# Nanobody substitutions against an ArpU family transcriptional regulator

The target is an ArpU family transcriptional regulator from Weissella.

Target sequence: MRLQGGDAVGFLYTKELDEVATRAKVREFFEDDFPRLQQQAHIDYVSIKSPVISGMPGGGHYGNATDDKYSMHTQAKMYLAAINEAFEGLRQPYRHFMELRYYKQLTWEQISDRTPYSERQGQNIINEAFIMFAFAFADTLELRVFK

Starting nanobody, numbered sequentially along the chain: QVQLQESGGGLVQAGGSLRLSCAASERTRSRATMGWFRQGPGKEREFAAAINWLIGITYYADSVKGRFTISRDNDKNTVYLQMNSLKPDDTAVYYCAATSGLFVRDLDNPDKVNYWGQGTQVTVSS

Folding the sequences together gives this model.
């Protein structure tokens, strides 16, 4: 990297991004992992608060069963907070579309009914938002794929 | 390719301590969870300890809880296993492991491990 060469063309060089694979990884993350994180943040927290000593499922005196639920709850909340922070870094309209699709869980038809964009245009917006999210989320989990 | 390199194994007397290290060949955040398995003579490989790279939450097998402590050093891309109050039953080959799974519990299943180290022998004499 030659930013100091005095010829002002000290460009940063990076590995070439595989956009197709990156979008696929981000889509998979939001379709599979994100709902599971939301569930674990809610279910584990509620279960931990309940005074259920004698009724612990699984019975095998694994001494950390309650600790395991608490640990999964805490981990899920930390990932969700990091996801939220990455969303706050997305410029419009990308942030809005990602929120509609994944927080509000709207179908493409519902999104097109609530925005000035067609279903196809909304899908294109979200595909670009996936790339932006992958970069914003890279300090938490690497979803970018490089050639 | 990510390579995991263990070190720190050896011979120690019962009641003693050892510290294992596992260095990854490159920094990767795609390995959200790292940890250790062990395999004693004639036994199956079993989970020992795991740590979440992002927030440092840990998870231990019951057999080592209270005696072993897992930790990480982000700058060195290294995970440590501090083993105290060692018993002869702790004699095993210790393997570093890493997975892209988000939860430390993802490591309790060896089939979910994406990368294994070569192993380091720990022998605890009576």
């Amino acid at each position: 990297m030659r930013l100091q060469g005095g010829d002002a063309v000290g460009f940063l060089y990076t590995k070439e991004l595989d956009e197709v694979a990156t979008r696929a990884k981000v889509r998979e993350f939001f379709e599979d992992d994100f709902p599971r994180l939301q569930q674990q943040a809610h279910i584990d927290y509620v279960s931990i608060k309940s005074p259920v000593i004698s009724g612990m499922p699984g019975g095998g005196h694994y001494g950390n069963a309650t600790d395991d639920k608490y640990s999964m709850h805490t981990q899920a909340k930390m990932y969700l907070a990091a996801i939220n922070e990455a969303f706050e870094g997305l410029r419009q309209p990308y942030r809005h579309f990602m929120e509609l699709r994944y927080y509000k869980q709207l179908t493409w038809e519902q999104i097109s009914d609530r925005t000035p964009y067609s279903e196809r245009q909304g899908q294109n917006i979200i595909n670009e938002a996936f790339i932006m999210f992958a970069f914003a989320f890279a300090d938490t989990l690497e979803l970018r794929v490089f050639k | 390719q990510v390579q995991l390199q263990e070190s720190g194994g050896g011979l120690v007397q019962a009641g003693g301590s050892l510290r294992l290290s596992c260095a990854a060949s490159e920094r990767t955040r795609s390995r959200a969870t790292m940890g250790w398995f062990r395999q004693g003579p004639g036994k199956e490989r079993e989970f020992a300890a795991a740590i979440n790279w992002l927030i440092g939450i840990t998870y231990y097998a019951d057999s080592v809880k209270g005696r072993f402590t897992i930790s990480r050093d982000n700058d060195k891309n290294t995970v440590y296993l501090q083993m105290n109050s060692l018993k002869p039953d702790d004699t095993a080959v210790y393997y570093c492991a890493a997975t892209s799974g988000l939860f430390v519990r993802d490591l309790d299943n060896p089939d979910k491990v994406n990368y294994w180290g070569q192993g380091t022998q720990v022998t605890v004499s009576s």

All structures and binding outcomes described here are computed, and none has been measured.

## 1. I57R + V104M

The I57R + V104M mutant underperforms the starting design in silico. In that design, the initial template, I57 of CDR2 rests against target S71 and T74, while V104 of CDR3 forms a backbone hydrogen bond to target Q75. The mutant yields no reliable binding pose. A charged arginine may suit the first site poorly, or methionine may disturb CDR3, but the two effects cannot be separated.

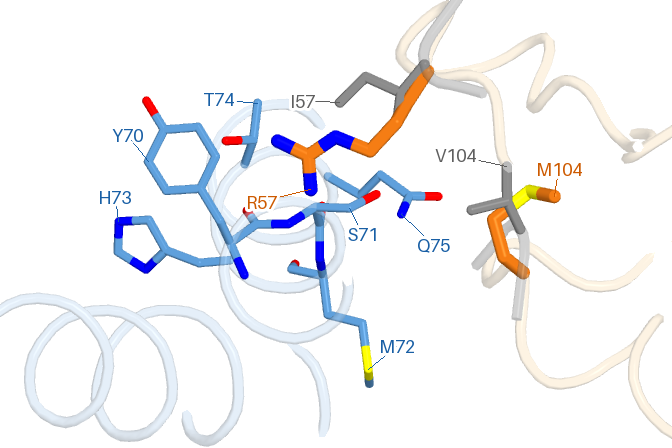
I57R + V104M is overlaid on the earlier pose near target S71, T74 and Q75, with old side chains gray, new ones orange and target residues blue. Each close-up shows one of several predicted models, with close polar atoms joined by dashes; the discussion ignores those that don't recur across predictions.

## 2. R105Y

Predicted binding is reduced by R105Y. The template's arginine, in CDR3, lies against target D68 and M72, whereas the tyrosine mutant cannot be placed with confidence. A rigid aromatic ring plausibly fits less well than a flexible polar chain beside this aspartate.

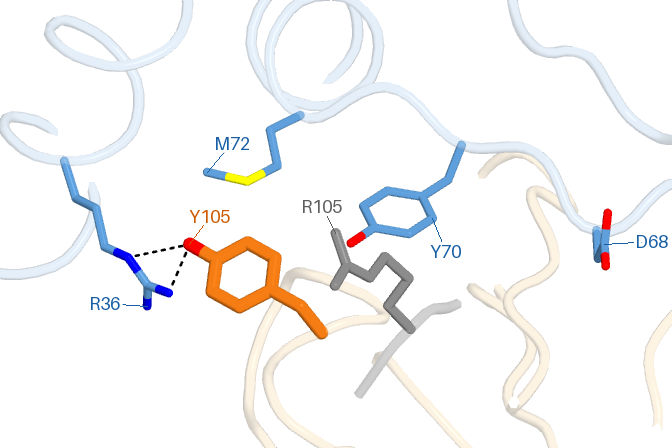
R105Y is shown with target R36, D68, Y70 and M72.

## 3. L102Y + R105N

Together, L102Y + R105N are computed to be unfavorable. L102 in CDR3 normally contacts target D33, L37, Y79 and L141 and hydrogen-bonds to Y79 through its backbone, while R105 meets D68 and M72. No dependable complex emerges once both are replaced, and this mutant alone cannot show which substitution is responsible.

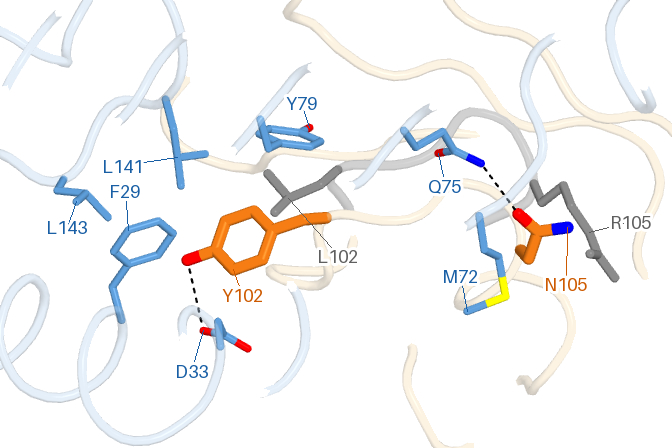
L102Y + R105N is shown among target D33, M72, Q75, Y79 and L141.

## 4. L54A

L54A leaves predicted binding essentially unchanged. The CDR2 leucine leans on target Y79, whereas alanine contacts T140 in a shifted pose. Binder N52 loses its hydrogen bond to target Q75, and I55 and I57 both leave target T74. Tolerance of these losses suggests that the leucine's bulk is dispensable, but the template is retained.

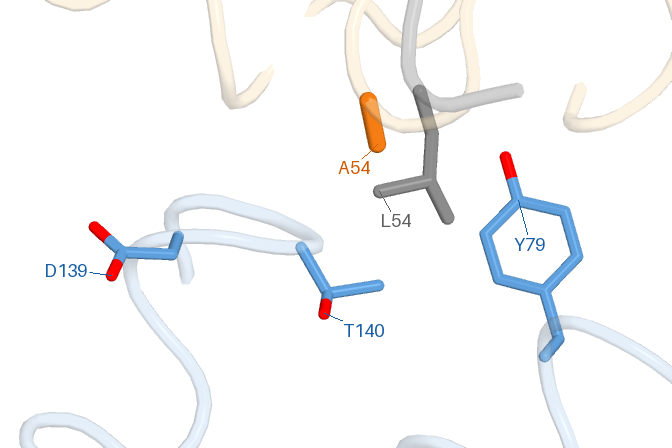
L54A is shown beside target Y79, D139 and T140.

## 5. I55V

With I55V, the nanobody underperforms in silico. This CDR2 isoleucine sits against target T74, Q75 and M78, and the valine mutant has no trustworthy pose. Valine keeps the branched shape but is one carbon shorter, so reach toward this helical surface appears to matter.

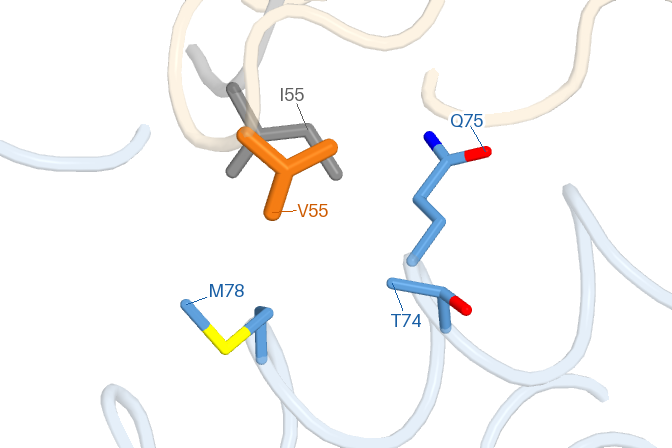
I55V is shown with target T74, Q75 and M78.

## 6. F103V

The CDR3 substitution F103V is computed to be unfavorable. Phenylalanine spans target Q40, M72, Q75 and A76, all of them helical residues. With valine the model no longer settles on a credible complex, probably because so small a side chain cannot fill the space occupied by the ring.

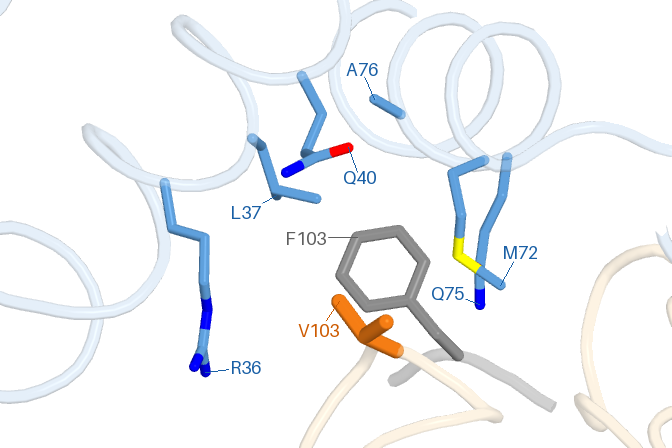
F103V is shown among target L37, Q40, M72, Q75 and A76.

## 7. I57L

Predicted binding falls with I57L. Isoleucine contacts target S71 and T74, but its isomer leaves the pose uncertain. Since size and hydrophobicity are conserved, the branching pattern may be what counts, either for local fit or for the conformation of CDR2.

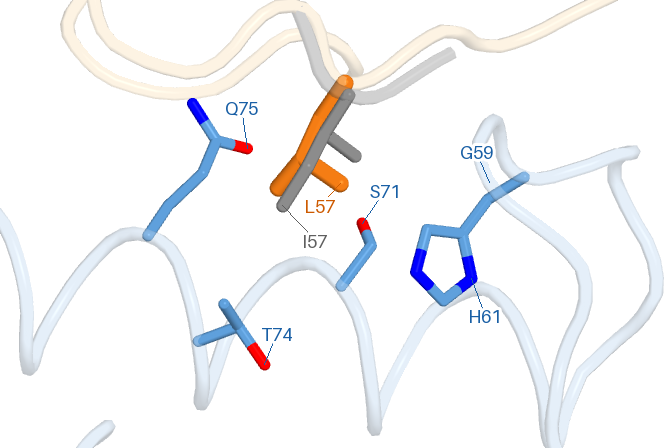
I57L is shown near target S71, T74 and Q75.

## 8. L102Y

On its own, L102Y underperforms the template in silico. The leucine's fit against target D33, L37, Y79 and L141 gives way to an unresolved pose, suggesting that this largely nonpolar site accommodates a bulky, hydroxyl-bearing ring poorly. L102Y is therefore sufficient to account for the result of mutant 3, leaving the effect of R105N open.

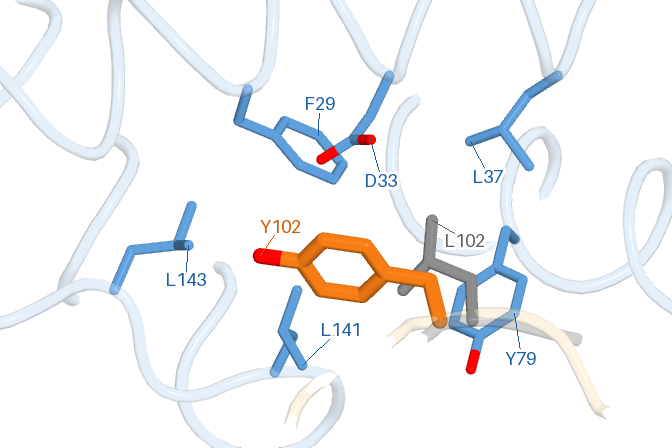
L102Y is overlaid on the earlier pose among target F29, D33, L37, Y79 and L141.

## 9. Y59R

Predicted binding is improved by Y59R. The CDR2 tyrosine only grazes target N64 and D68, whereas arginine forms a salt bridge with D68. Turning a marginal contact into a complementary charge pair is the likely source of the gain. This mutant becomes the template.

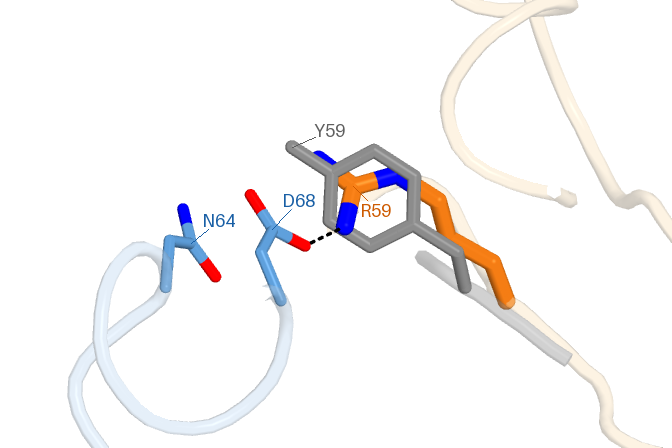
Y59R is shown with target N64 and D68.

## 10. S30D + R105N

The S30D + R105N mutant outperforms the Y59R template in silico. In CDR1, S30 contacts target E142, while its aspartate replacement merely brushes K25. In CDR3, R105 gives up the salt bridge it makes with target D68 in this template, and asparagine keeps the M72 contact while adding a hydrogen bond to Q75.

The pose also shifts. Binder R29 gains a salt bridge with target D33 and a contact with L141, and I57 reaches target Y70, although N52 and I55 lose their interactions with Q75. The new polar pairings may outweigh those lost, but neither substitution can be credited alone. Both are carried forward.

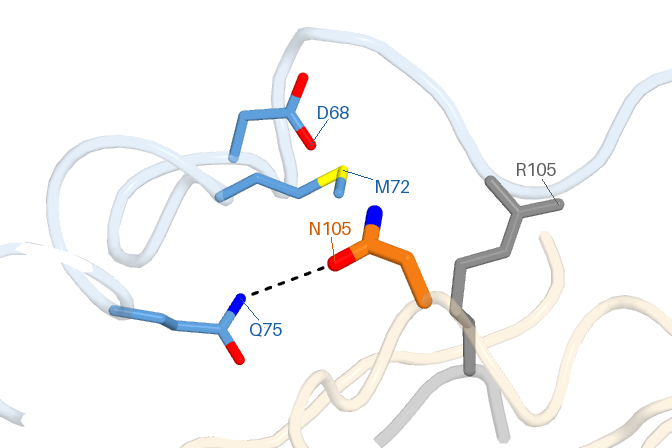
R105N is shown with target D68, M72 and Q75.

## 11. I57F + N105I

Combining I57F + N105I reduces predicted binding. In an altered pose, binder residue 57 keeps its contact with target Q75 but trades Y70 for T74. Isoleucine at 105 lies against target D68 and M72, yet its side chain cannot reproduce the asparagine's hydrogen bond to Q75. Either that loss or the bulkier residue at 57 could explain the decline.

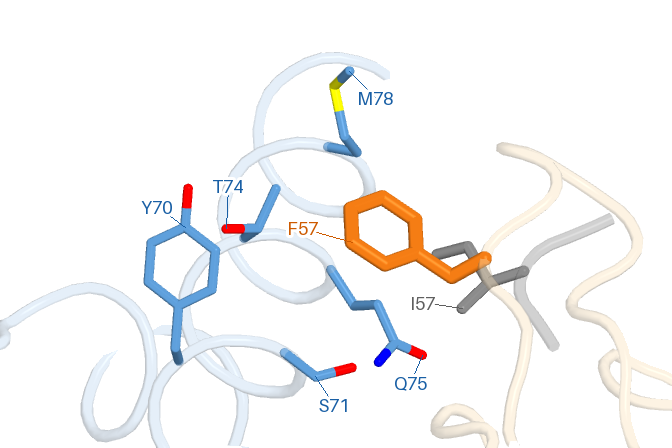
I57F is shown near target Y70, T74, Q75 and M78.

## 12. L54G

L54G outperforms the template in silico by a wide margin. Leucine contacts target Y79 and T140, while glycine scarcely reaches D139 and T140. The gains appear elsewhere: binder R27 meets target E142, I55 regains Q75, and F103 contacts Y79.

Removing the side chain may let neighboring residues seat more closely. Alanine was neutral in an earlier template, so the benefit may depend on glycine's backbone freedom or on the intervening substitutions. L54G joins the template.

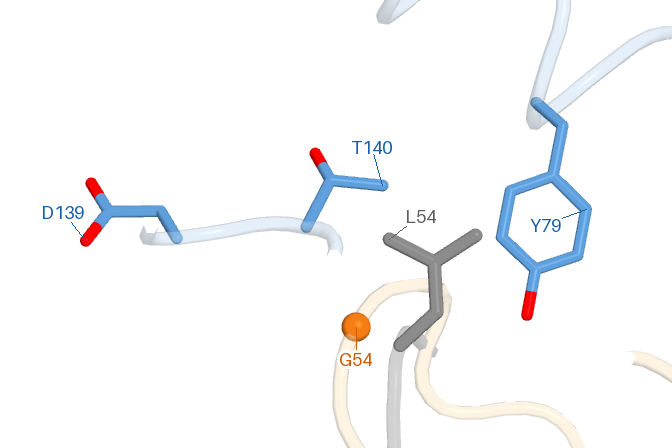
L54G is shown beside target Y79, D139 and T140.

## 13. L102F

Relative to the new template, L102F is computed to be unfavorable. Phenylalanine preserves the leucine's contacts and backbone hydrogen bond, and additionally touches target F29. Its binder neighbor F103, however, exchanges target Y79 for Q40. Together with L102Y, this suggests that an aromatic ring crowds the site even when it reaches more of the target.

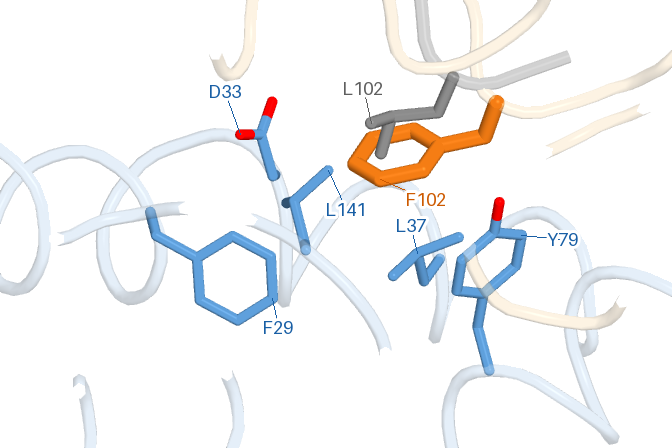
L102F is shown among target F29, D33, L37, Y79 and L141.

## 14. A32P + V104T

The pair A32P + V104T underperforms in silico. Proline in CDR1 turns a glancing contact with target L141 into a fuller one, and threonine adds a second hydrogen bond to target Q75 alongside the backbone bond. Meanwhile, binder R27 loses its hold on the target's A138 backbone and E142, and R29 loses its salt bridge with D33. Proline may distort CDR1, although its effect is not isolated.

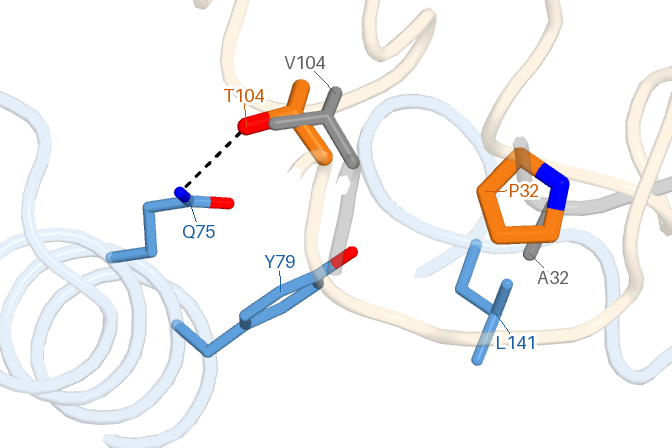
A32P + V104T is shown with target Q75, Y79 and L141.

## 15. N52K

Predicted binding is reduced by N52K in CDR2. Like asparagine, lysine hydrogen-bonds to target Y79, and it also lies against that residue. However, binder I55 loses target Q75 and F103 loses Y79. The longer chain seems to displace contacts that accompanied L54G.

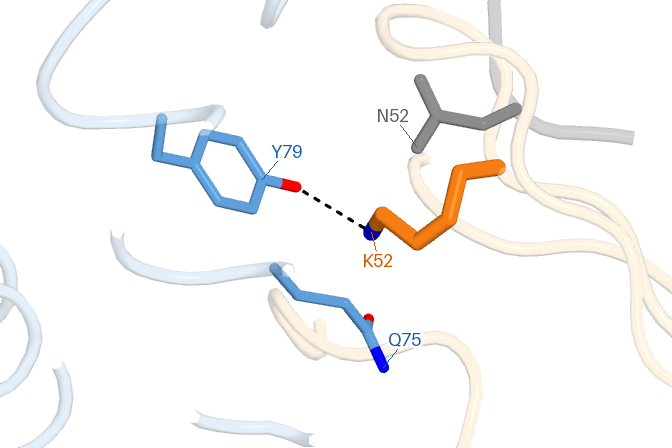
N52K is shown with target Q75 and Y79.

## What the predictions favor

The best design is mutant 12, carrying S30D + L54G + Y59R + R105N. Its interface is confidently modelled, and its predicted binding is far better than that of the starting nanobody.

Final sequence: QVQLQESGGGLVQAGGSLRLSCAASERTRDRATMGWFRQGPGKEREFAAAINWGIGITRYADSVKGRFTISRDNDKNTVYLQMNSLKPDDTAVYYCAATSGLFVNDLDNPDKVNYWGQGTQVTVSS

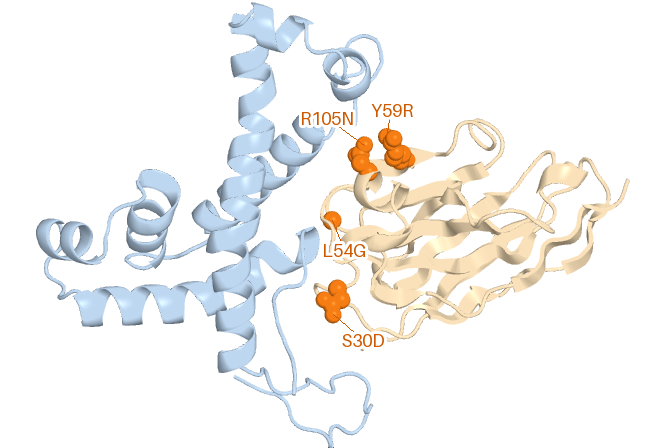
The final complex shows the target in pale blue and the binder in pale orange, with side chains that differ from the start as orange spheres.

The predictions favor a hydrophobic core on the target's helices. Binder L102 supplies a compact aliphatic chain against target L37, Y79 and L141, and F103 a broad ring against L37, M72, Q75, A76 and Y79. Isoleucines at binder positions 55 and 57 cover target Q75 and M78, with glycine preferred at 54.

Polar contacts surround this core. Target Q75 hydrogen-bonds to binder N105 and the V104 backbone, and target Y79 to N52 and the L102 backbone. In CDR1, E26 and R29 pair with target K15 and D33 respectively, while R27 engages the A138 backbone and E142. Arginine at binder position 59 is favorable when introduced, although its salt bridge with D68 is not among the final model's main contacts.

The substitutions to avoid, by these predictions, are aromatics at binder position 102, valine at 55 or 103, leucine at 57, lysine at 52 and tyrosine at 105. An added local contact tends not to help when established contacts around target Q75, Y79 or D33 are lost with little in return.